# Shaping an antibody Fv against acylphosphatase

The target is acylphosphatase from Gammaproteobacteria: MRALRFAVFGRVQGVGFRAFTRRVALRHSLVGWARNCSDGSVDILLVGDRETIEKARADILRGPALSRVERSAALPTPTALPTSDFEVG

The starting Fv, with heavy (HC) and light (LC) chains each numbered sequentially: VH: EVQLVQSGPEVKKPGASIKVSCRASGYSFELYSITWVRQAPGQGLEWMGWIFPLLGTTNSAQKFQGRVTMTTDTSTSTAYMEVRSLRSDDTAVYYCAREDEYDDEGDLKDYWGQGTLVTVSS VL: DIVMTQSPLSLPVTLGQPASISCRSSRGLQLSGGYTLLNWFQQRPGQSPRRLIHNVSNRVSGVPDRFSGSGSRTDFTLKISRVEAEDVGVYYCMQQHELRSTFGQGTKVEIK

Here is the predicted structure of the unmutated complex.
């Protein structure tokens, strides 16, 4: 079991990005979250198999039609990882 | 092992353009962004821009918009950064850096090219 | 863009003494979960920059524990508890909170 956390920047809030991210994550059987940040970025945590996480991340970075991901940055993973569900916040 | 190898130093005249290459190896090139940073002699680091190879999306610092083009060639795992209409104050070492990541032990890894000196002189 | 302002710009230090470098951002830096994408880089003479600290206070693996970072919102500090000869170089803070990352001006640390 691995975790990957990253922030995405660009036109990523108010465009259905978090709901899209949840759909991708659940399709890959991943748990975690997608959270809006006050700086306009989205904080994403993916928990699951490393190969699956990388595939999901690639799909997430494509984004839904009204979005534009323009940068990402690695974030430290939390010590306590979620074990179920994918939160949108 | 992740490596970024940049093209060699160049001397250019004002008004010319320069295209610096950054050849990546040791990872899935298209899945990680490349950042460009420059440093004029005796001066600090200056963030120039970012490219995500999978989508070809870019963002650059405001002062470089209109003069800087970032591209990639995924078949050769190479990123390119071009500065047009060079001025003497574009003399700098230009660095590429791959998006950082946490390894399996939780340590942060980042990866920088060796730098490319571009000298703009009449 | 977020402006990062370092102080001092030049810092001569006696070997074995502490050093402290300040970095102030023009806007508050924060993400949900309490993380702040504030980094410190070291550039030794003739070398590429290397990251020392990420997330305000987290040392990169292999960085000596004499380096520590602290701060929140707009005010951040890098401390070297006991300066060694190998610590000579230029130190930069850098933020990754907006579409465009920005560096501070740099602080040149040298042995006096």
């Amino acid at each position: 079991m691995r975790a990957l956390r990253f922030a995405v920047f660009g036109r990523v809030q108010g465009v259905g990005f978090r709901a899209f991210t949840r759909r991708v994550a659940l399709r890959h059987s991943l748990v975690g979250w997608a959270r809006n940040c006050s700086d306009g970025s989205v904080d994403i945590l993916l928990v699951g198999d490393r190969e699956t996480i990388e595939k999901a991340r690639a799909d997430i970075l494509r984004g839904p039609a009204l979005s534009r991901v323009e940068r990402s940055a690695a974030l430290p993973t939390p010590t306590a990882l979620p074990t179920s569900d994918f939160e949108v916040g | 092992e992740v490596q970024l190898v940049q093209s060699g130093p160049e001397v250019k005249k004002p008004g010319a353009s320069i295209k610096v290459s950054c050849r990546a190896s040791g990872y899935s090139f298209e899945l990680y962004s490349i950042t460009w940073v420059r440093q004029a002699p005796g001066q600090g680091l200056e963030w120039m821009g970012w490219i995500f190879p999978l989508l070809g999306t870019t963002n650059s610092a405001q002062k470089f918009q209109g003069r800087v083009t970032m591209t990639t060639d995924t078949s050769t795992s190479t990123a390119y950064m071009e500065v047009r209409s060079l001025r003497s104050d574009d003399t700098a070492v230009y660095y590429c850096a791959r998006e950082d990541e946490y390894d399996d032990e939780g340590d942060l890894k980042d990866y920088w090219g060796q730098g490319t000196l571009v000298t703009v002189s009449s | 863009d977020i402006v990062m302002t370092q102080s001092p710009l030049s810092l001569p230090v006696t070997l074995g003494q502490p050093a402290s470098i300040s970095c102030r951002s023009s806007r508050g830096l924060q993400l949900s979960g309490g993380y702040t994408l504030l980094n410190w880089f070291q550039q030794r003479p003739g070398q590429s920059p290397r990251r020392l600290i990420h997330n305000v206070s987290n040392r990169v693996s292999g960085v000596p524990d004499r380096f520590s970072g602290s701060g929140s919102r707009t005010d951040f500090t890098l401390k070297i508890s006991r300066v060694e000869a190998e610590d000579v170089g230029v130190y930069y803070c850098m933020q990754q909170h907006e579409l465009r990352s920005t560096f501070g001006q740099g602080t040149k640390v040298e042995i006096k």

Every structure and every effect on binding described here comes from computation rather than experiment.

## HC contacts in CDR-H3 and CDR-H1

Q: What does HC Y102->R do in CDR-H3?

A: Predicted binding is greatly reduced. The tyrosine rests against target A74, L75 and P76, where a strand runs into a loop. With arginine, the complex cannot be modelled reliably. A charged side chain probably suits this nonpolar patch less well than a broad ring does.

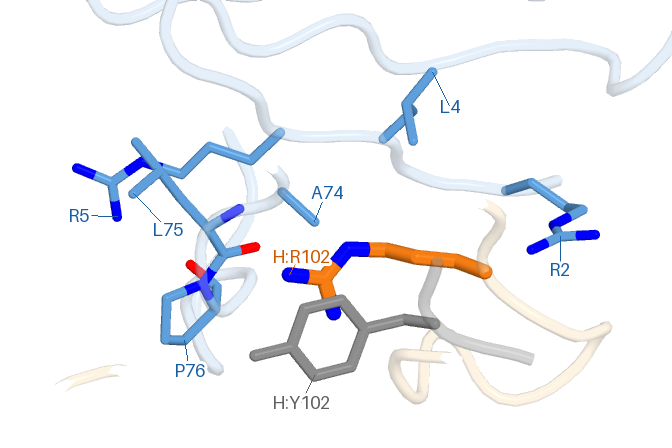
HC Y102->R near target A74, L75 and P76, with the old side chain gray, the new one orange and target residues blue. Only one of the repeated predictions is pictured each time, with dashes for its possible hydrogen bonds; the text goes by what most predictions agree on, which may be fewer bonds.

Q: How does HC L31->G fare in CDR-H1?

A: It comes out far behind in the prediction. Leucine lies against A58 on the target helix, and the residue has a backbone hydrogen bond to target R57. The variant has no dependable binding geometry. Glycine could still offer a backbone bond, so lost packing or a floppier loop is the likelier cause.

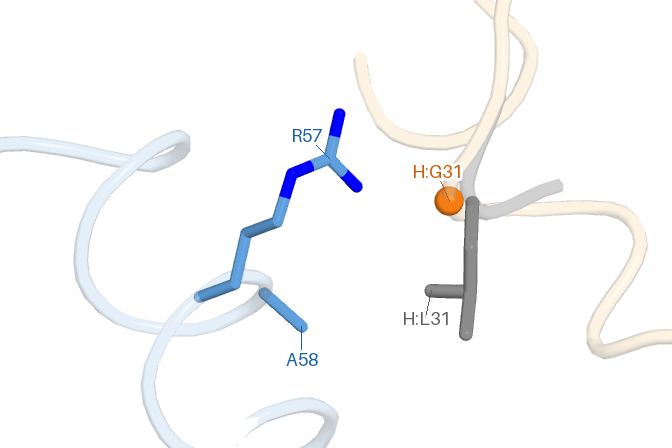
HC L31->G beside target R57 and A58.

## CDR-L3 and the target strands

Q: What follows from LC H97->Y?

A: Predicted affinity decreases sharply. Histidine only grazes target F9, D39 and R71, and the variant's placement is too uncertain to compare. These faint contacts do not explain so large a loss, though there may be little room for a bigger side chain.

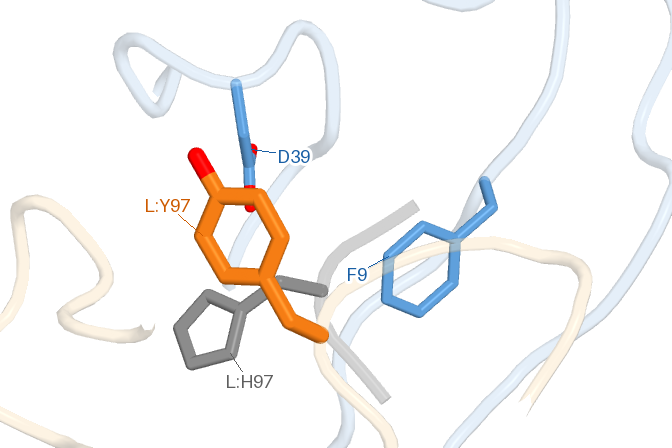
LC H97->Y with target F9 and D39.

Q: And LC L99->Y, two positions along?

A: The modelled interaction gets much weaker. Leucine sits against E70 on a target strand, while tyrosine yields no trustworthy model of the complex. The longer, rigid ring may not fit the same space.

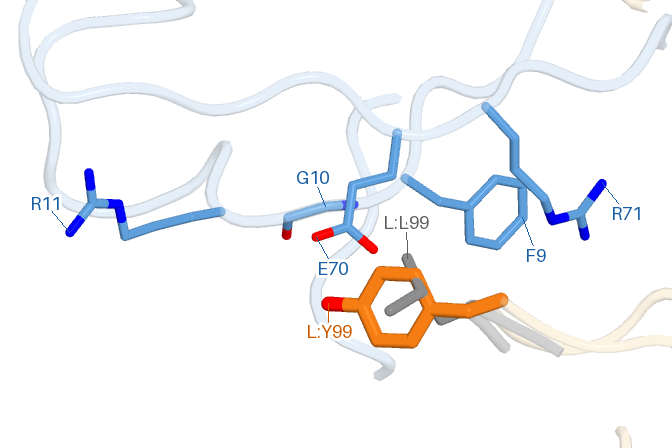
LC L99->Y near target F9, E70 and R71.

## Along the target helix

Q: Does HC L54->I in CDR-H2 make a difference?

A: Predicted binding is improved, and this variant becomes the baseline. Leucine contacts target A58 and R62, and isoleucine keeps both while adding L61. Elsewhere, HC S28 gains a hydrogen bond to target E54, HC L31 meets that same glutamate, and HC F52 reaches target S72. Branching closer to the backbone seems to fit the helix better while keeping the position hydrophobic.

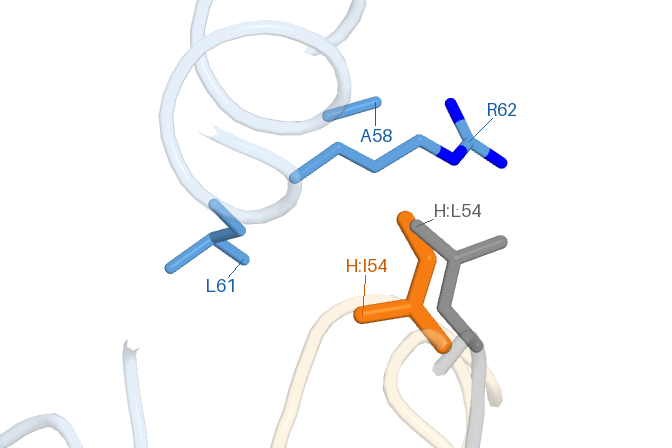
HC L54->I with target A58, L61 and R62.

Q: What happens with HC Y32->L in CDR-H1?

A: Predicted binding is essentially unchanged, so tyrosine stays. It brushes target R50, E54 and R57, whereas leucine brushes only R57. New interactions appear, including a salt bridge from HC E101 to target R57, but HC L31 loses its bond to that arginine, and HC F52 and L55 lose some packing. The gains and losses may cancel.

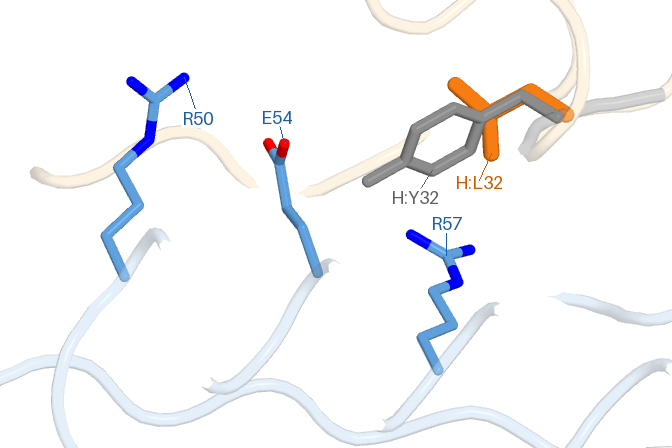
HC Y32->L beside target R50, E54 and R57.

## CDR-L1 near target R5

Q: What is the effect of LC G33->S?

A: Predicted affinity decreases steeply. Glycine makes a backbone hydrogen bond to target R5, and with serine no reliable bound arrangement emerges. The loop may need a backbone shape or a close approach that only glycine allows.

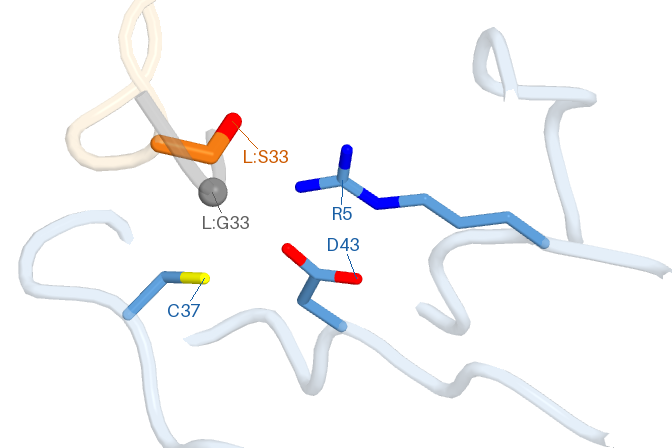
LC G33->S with target R5, C37 and D43.

Q: How about the neighbouring substitution, LC G34->D?

A: The modelled interaction gets stronger, and the aspartate joins HC I54 in the baseline. This glycine has no lasting contact with the target, while aspartate forms a salt bridge with R5 on a target strand. LC Y35 also gains contact with target L75, and LC N55 with target P76. Pairing with the positive arginine is the likely source of the gain.

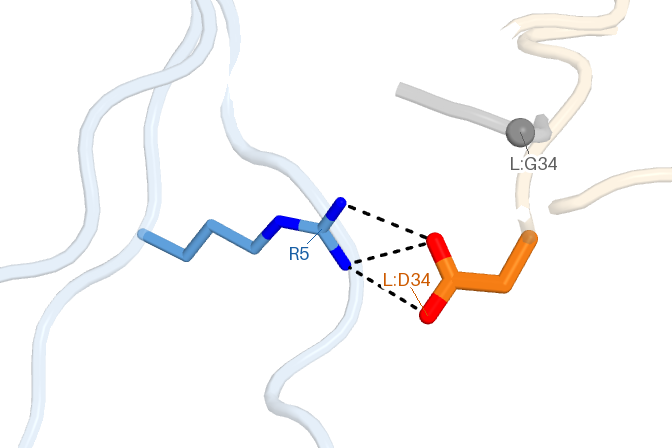
LC G34->D beside target R5.

## Around target E70 and R71

Q: What does HC T57->S change in CDR-H2?

A: Predicted affinity holds about steady, and threonine is kept. It skims target R68, V69 and E70, while serine skims just R68 and E70. Threonine's extra methyl group appears to contribute little.

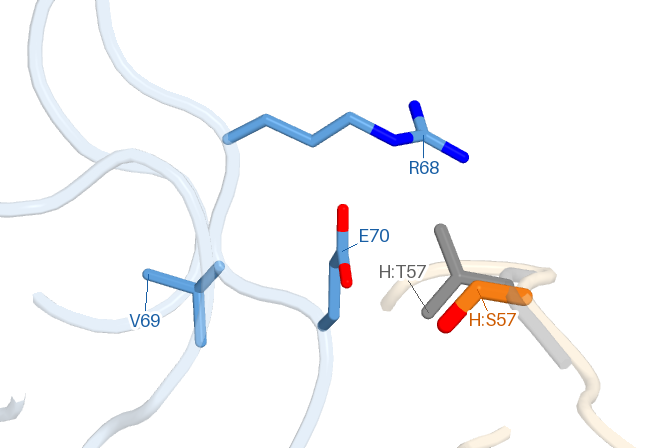
HC T57->S near target R68, V69 and E70.

Q: Where does LC E98->G in CDR-L3 leave the design?

A: It comes out ahead in the prediction and is carried into the baseline. Both residues make a backbone hydrogen bond to target R71, so the contacts do not account for the gain. Glycine may let the loop settle more comfortably around a bond that needs no side chain at this position.

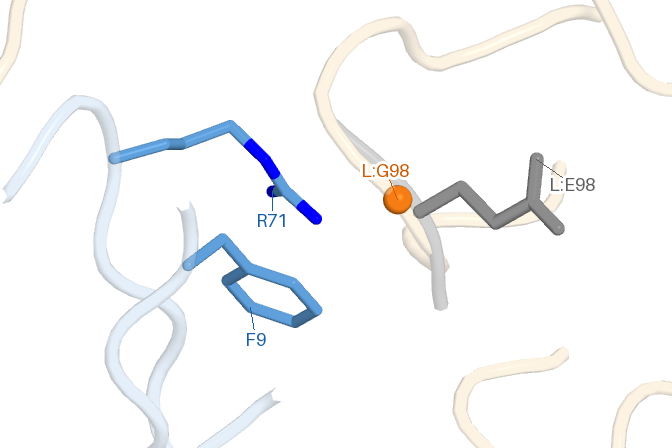
LC E98->G with target F9 and R71.

## The target loop at S38 and D39

Q: How does the design respond to LC L31->Y in CDR-L1?

A: The modelled interaction is about as strong as before, and leucine remains. It hydrogen bonds through its backbone to target S38 and leans on target D39. Tyrosine retains a bond to S38 but gives up the backbone-to-backbone pairing and the D39 contact, which suggests that these matter little.

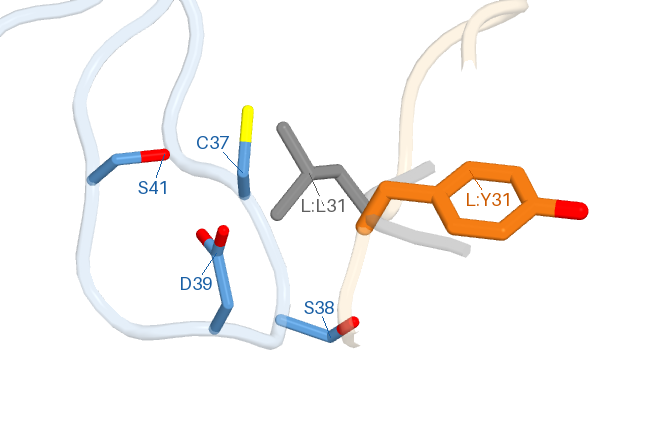
LC L31->Y near target C37, S38, D39 and S41.

## CDR-L3 and CDR-H2 along the R71 strand

Q: What comes of LC Q96->D?

A: Predicted binding is about unchanged, so the substitution is not adopted. Aspartate preserves glutamine's backbone hydrogen bond to target R71 and adds a salt bridge to it. HC T57 gains a bond to the backbone of target E70, but HC I54 loses touch with target L61. That lost packing, or the cost of stripping water from a charge, may offset the new bonds.

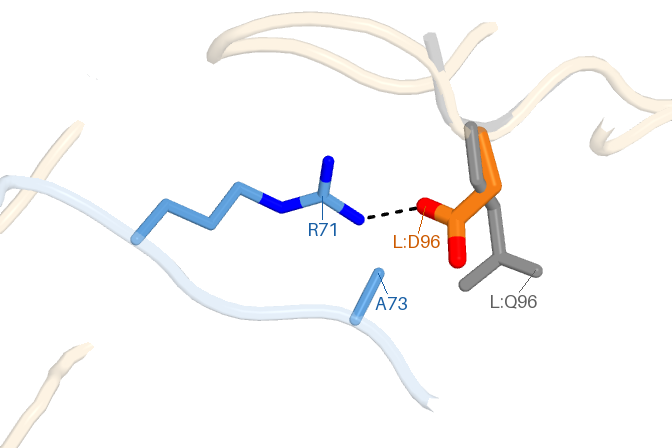
LC Q96->D with target R71 and A73.

Q: What does HC T57->S do now that the baseline carries LC G98?

A: It comes out level in the prediction, and threonine again stays. Light contact with target R68, V69 and E70 narrows to V69 and E70. Either small hydroxyl side chain seems to serve here.

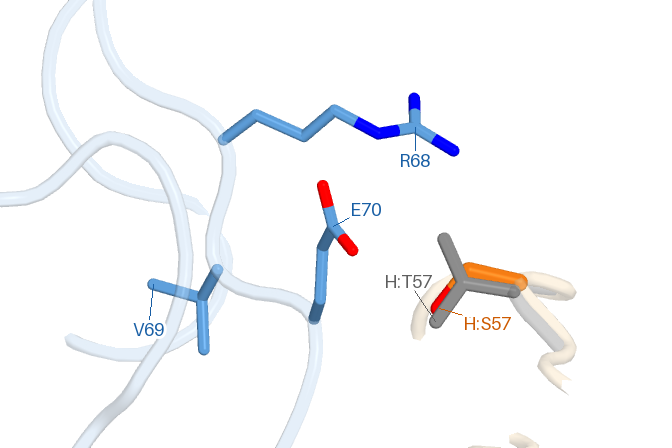
HC T57->S beside target R68, V69 and E70.

Q: How does LC H97->R compare with the baseline?

A: Predicted binding is reduced, and histidine is retained. Of its glancing contacts with target F9, D39 and R71, arginine keeps only D39, without forming a salt bridge. LC Q96 loses its backbone bond to target R71 as LC L99 gains one. As may be true of tyrosine, the larger residue seems to disturb how the loop meets the strand.

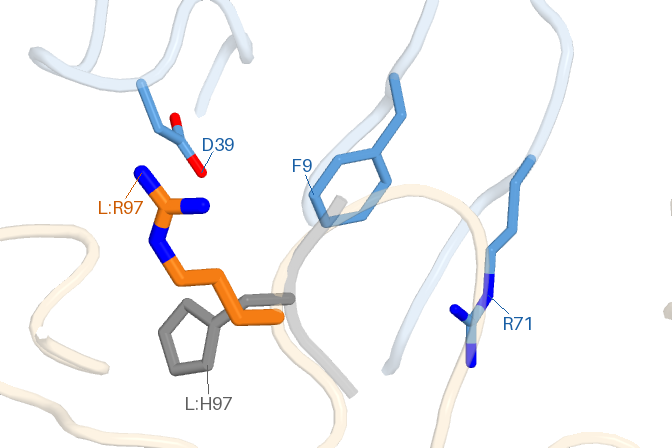
LC H97->R with target F9, D39 and R71.

## The nonpolar patches facing the HC

Q: What is the result of HC L55->Y in CDR-H2?

A: The variant falls far behind in the prediction and is set aside. Leucine spans target L61 and V69, whereas tyrosine contacts L61 and R62. HC S28 and L31 lose their contacts with target E54, and HC Y32 its packing against target R57. Despite new bonds to target R50 and R71 elsewhere, the bulky ring probably shifts CDR-H1 out of its fit with the helix.

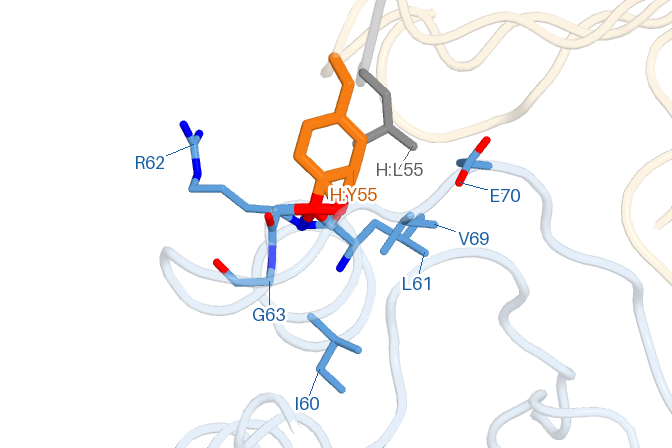
HC L55->Y near target L61, R62 and V69.

Q: What about HC Y102->M in CDR-H3?

A: Predicted affinity decreases greatly, so tyrosine stays. Methionine reaches only target P76, where the ring also covers A74 and L75. Some contacts form elsewhere, but the losses include the salt bridge from HC E99 to target R57 and the packing of HC I54 against target L61. Together with the arginine variant, this suggests that the patch needs the ring's breadth and that hydrophobicity alone is not enough.

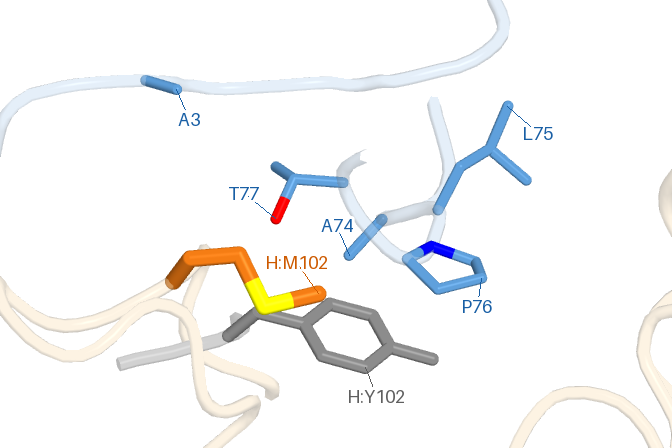
HC Y102->M with target A74, L75 and P76.

## The whole interface

The best design carries HC L54->I / LC G34->D / LC E98->G, and its predicted binding is greatly improved over the start, with a confidently modelled interface.

Its sequence: VH: EVQLVQSGPEVKKPGASIKVSCRASGYSFELYSITWVRQAPGQGLEWMGWIFPILGTTNSAQKFQGRVTMTTDTSTSTAYMEVRSLRSDDTAVYYCAREDEYDDEGDLKDYWGQGTLVTVSS VL: DIVMTQSPLSLPVTLGQPASISCRSSRGLQLSGDYTLLNWFQQRPGQSPRRLIHNVSNRVSGVPDRFSGSGSRTDFTLKISRVEAEDVGVYYCMQQHGLRSTFGQGTKVEIK

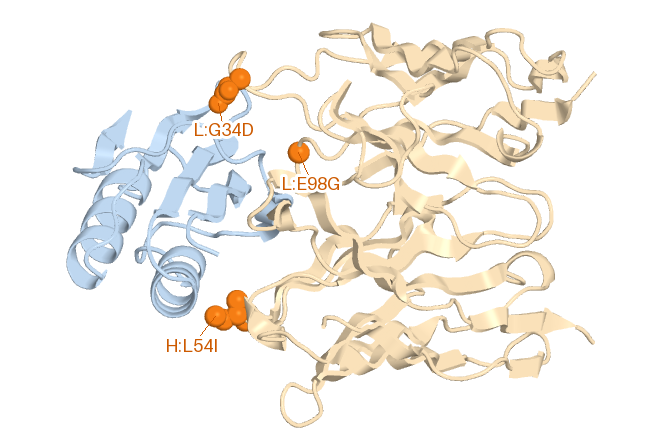
The final complex, with the target pale blue, the binder pale orange and the side chains that differ from the start as orange spheres.

The predictions favor closely fitted hydrophobic side chains against the target helix: leucine at HC 31, isoleucine at HC 54 and leucine at HC 55, around target A58 and L61. They favor tyrosine at HC 102 over target A74, L75 and P76, and leucine at LC 99 against target F9 and E70. HC W50 and F52 also cover the R71 strand, though no variant tests them.

Acidic side chains meet the target's arginines in the model, with LC D34 at R5, HC E99 at R57 and HC E101 at R50. The LC aspartate is favored even though it ends up near the like charge of target D43, while an extra salt bridge from LC 96 brings no predicted gain. Glycine is preferred at LC 33 and 98, where the backbone does the bonding.

HC 32, HC 57 and LC 31 tolerate the substitutions tried. The predictions argue against adding bulk at HC 55 or LC 33, 97 and 99, removing the side chain at HC 31, or trading the ring at HC 102 for a flexible chain.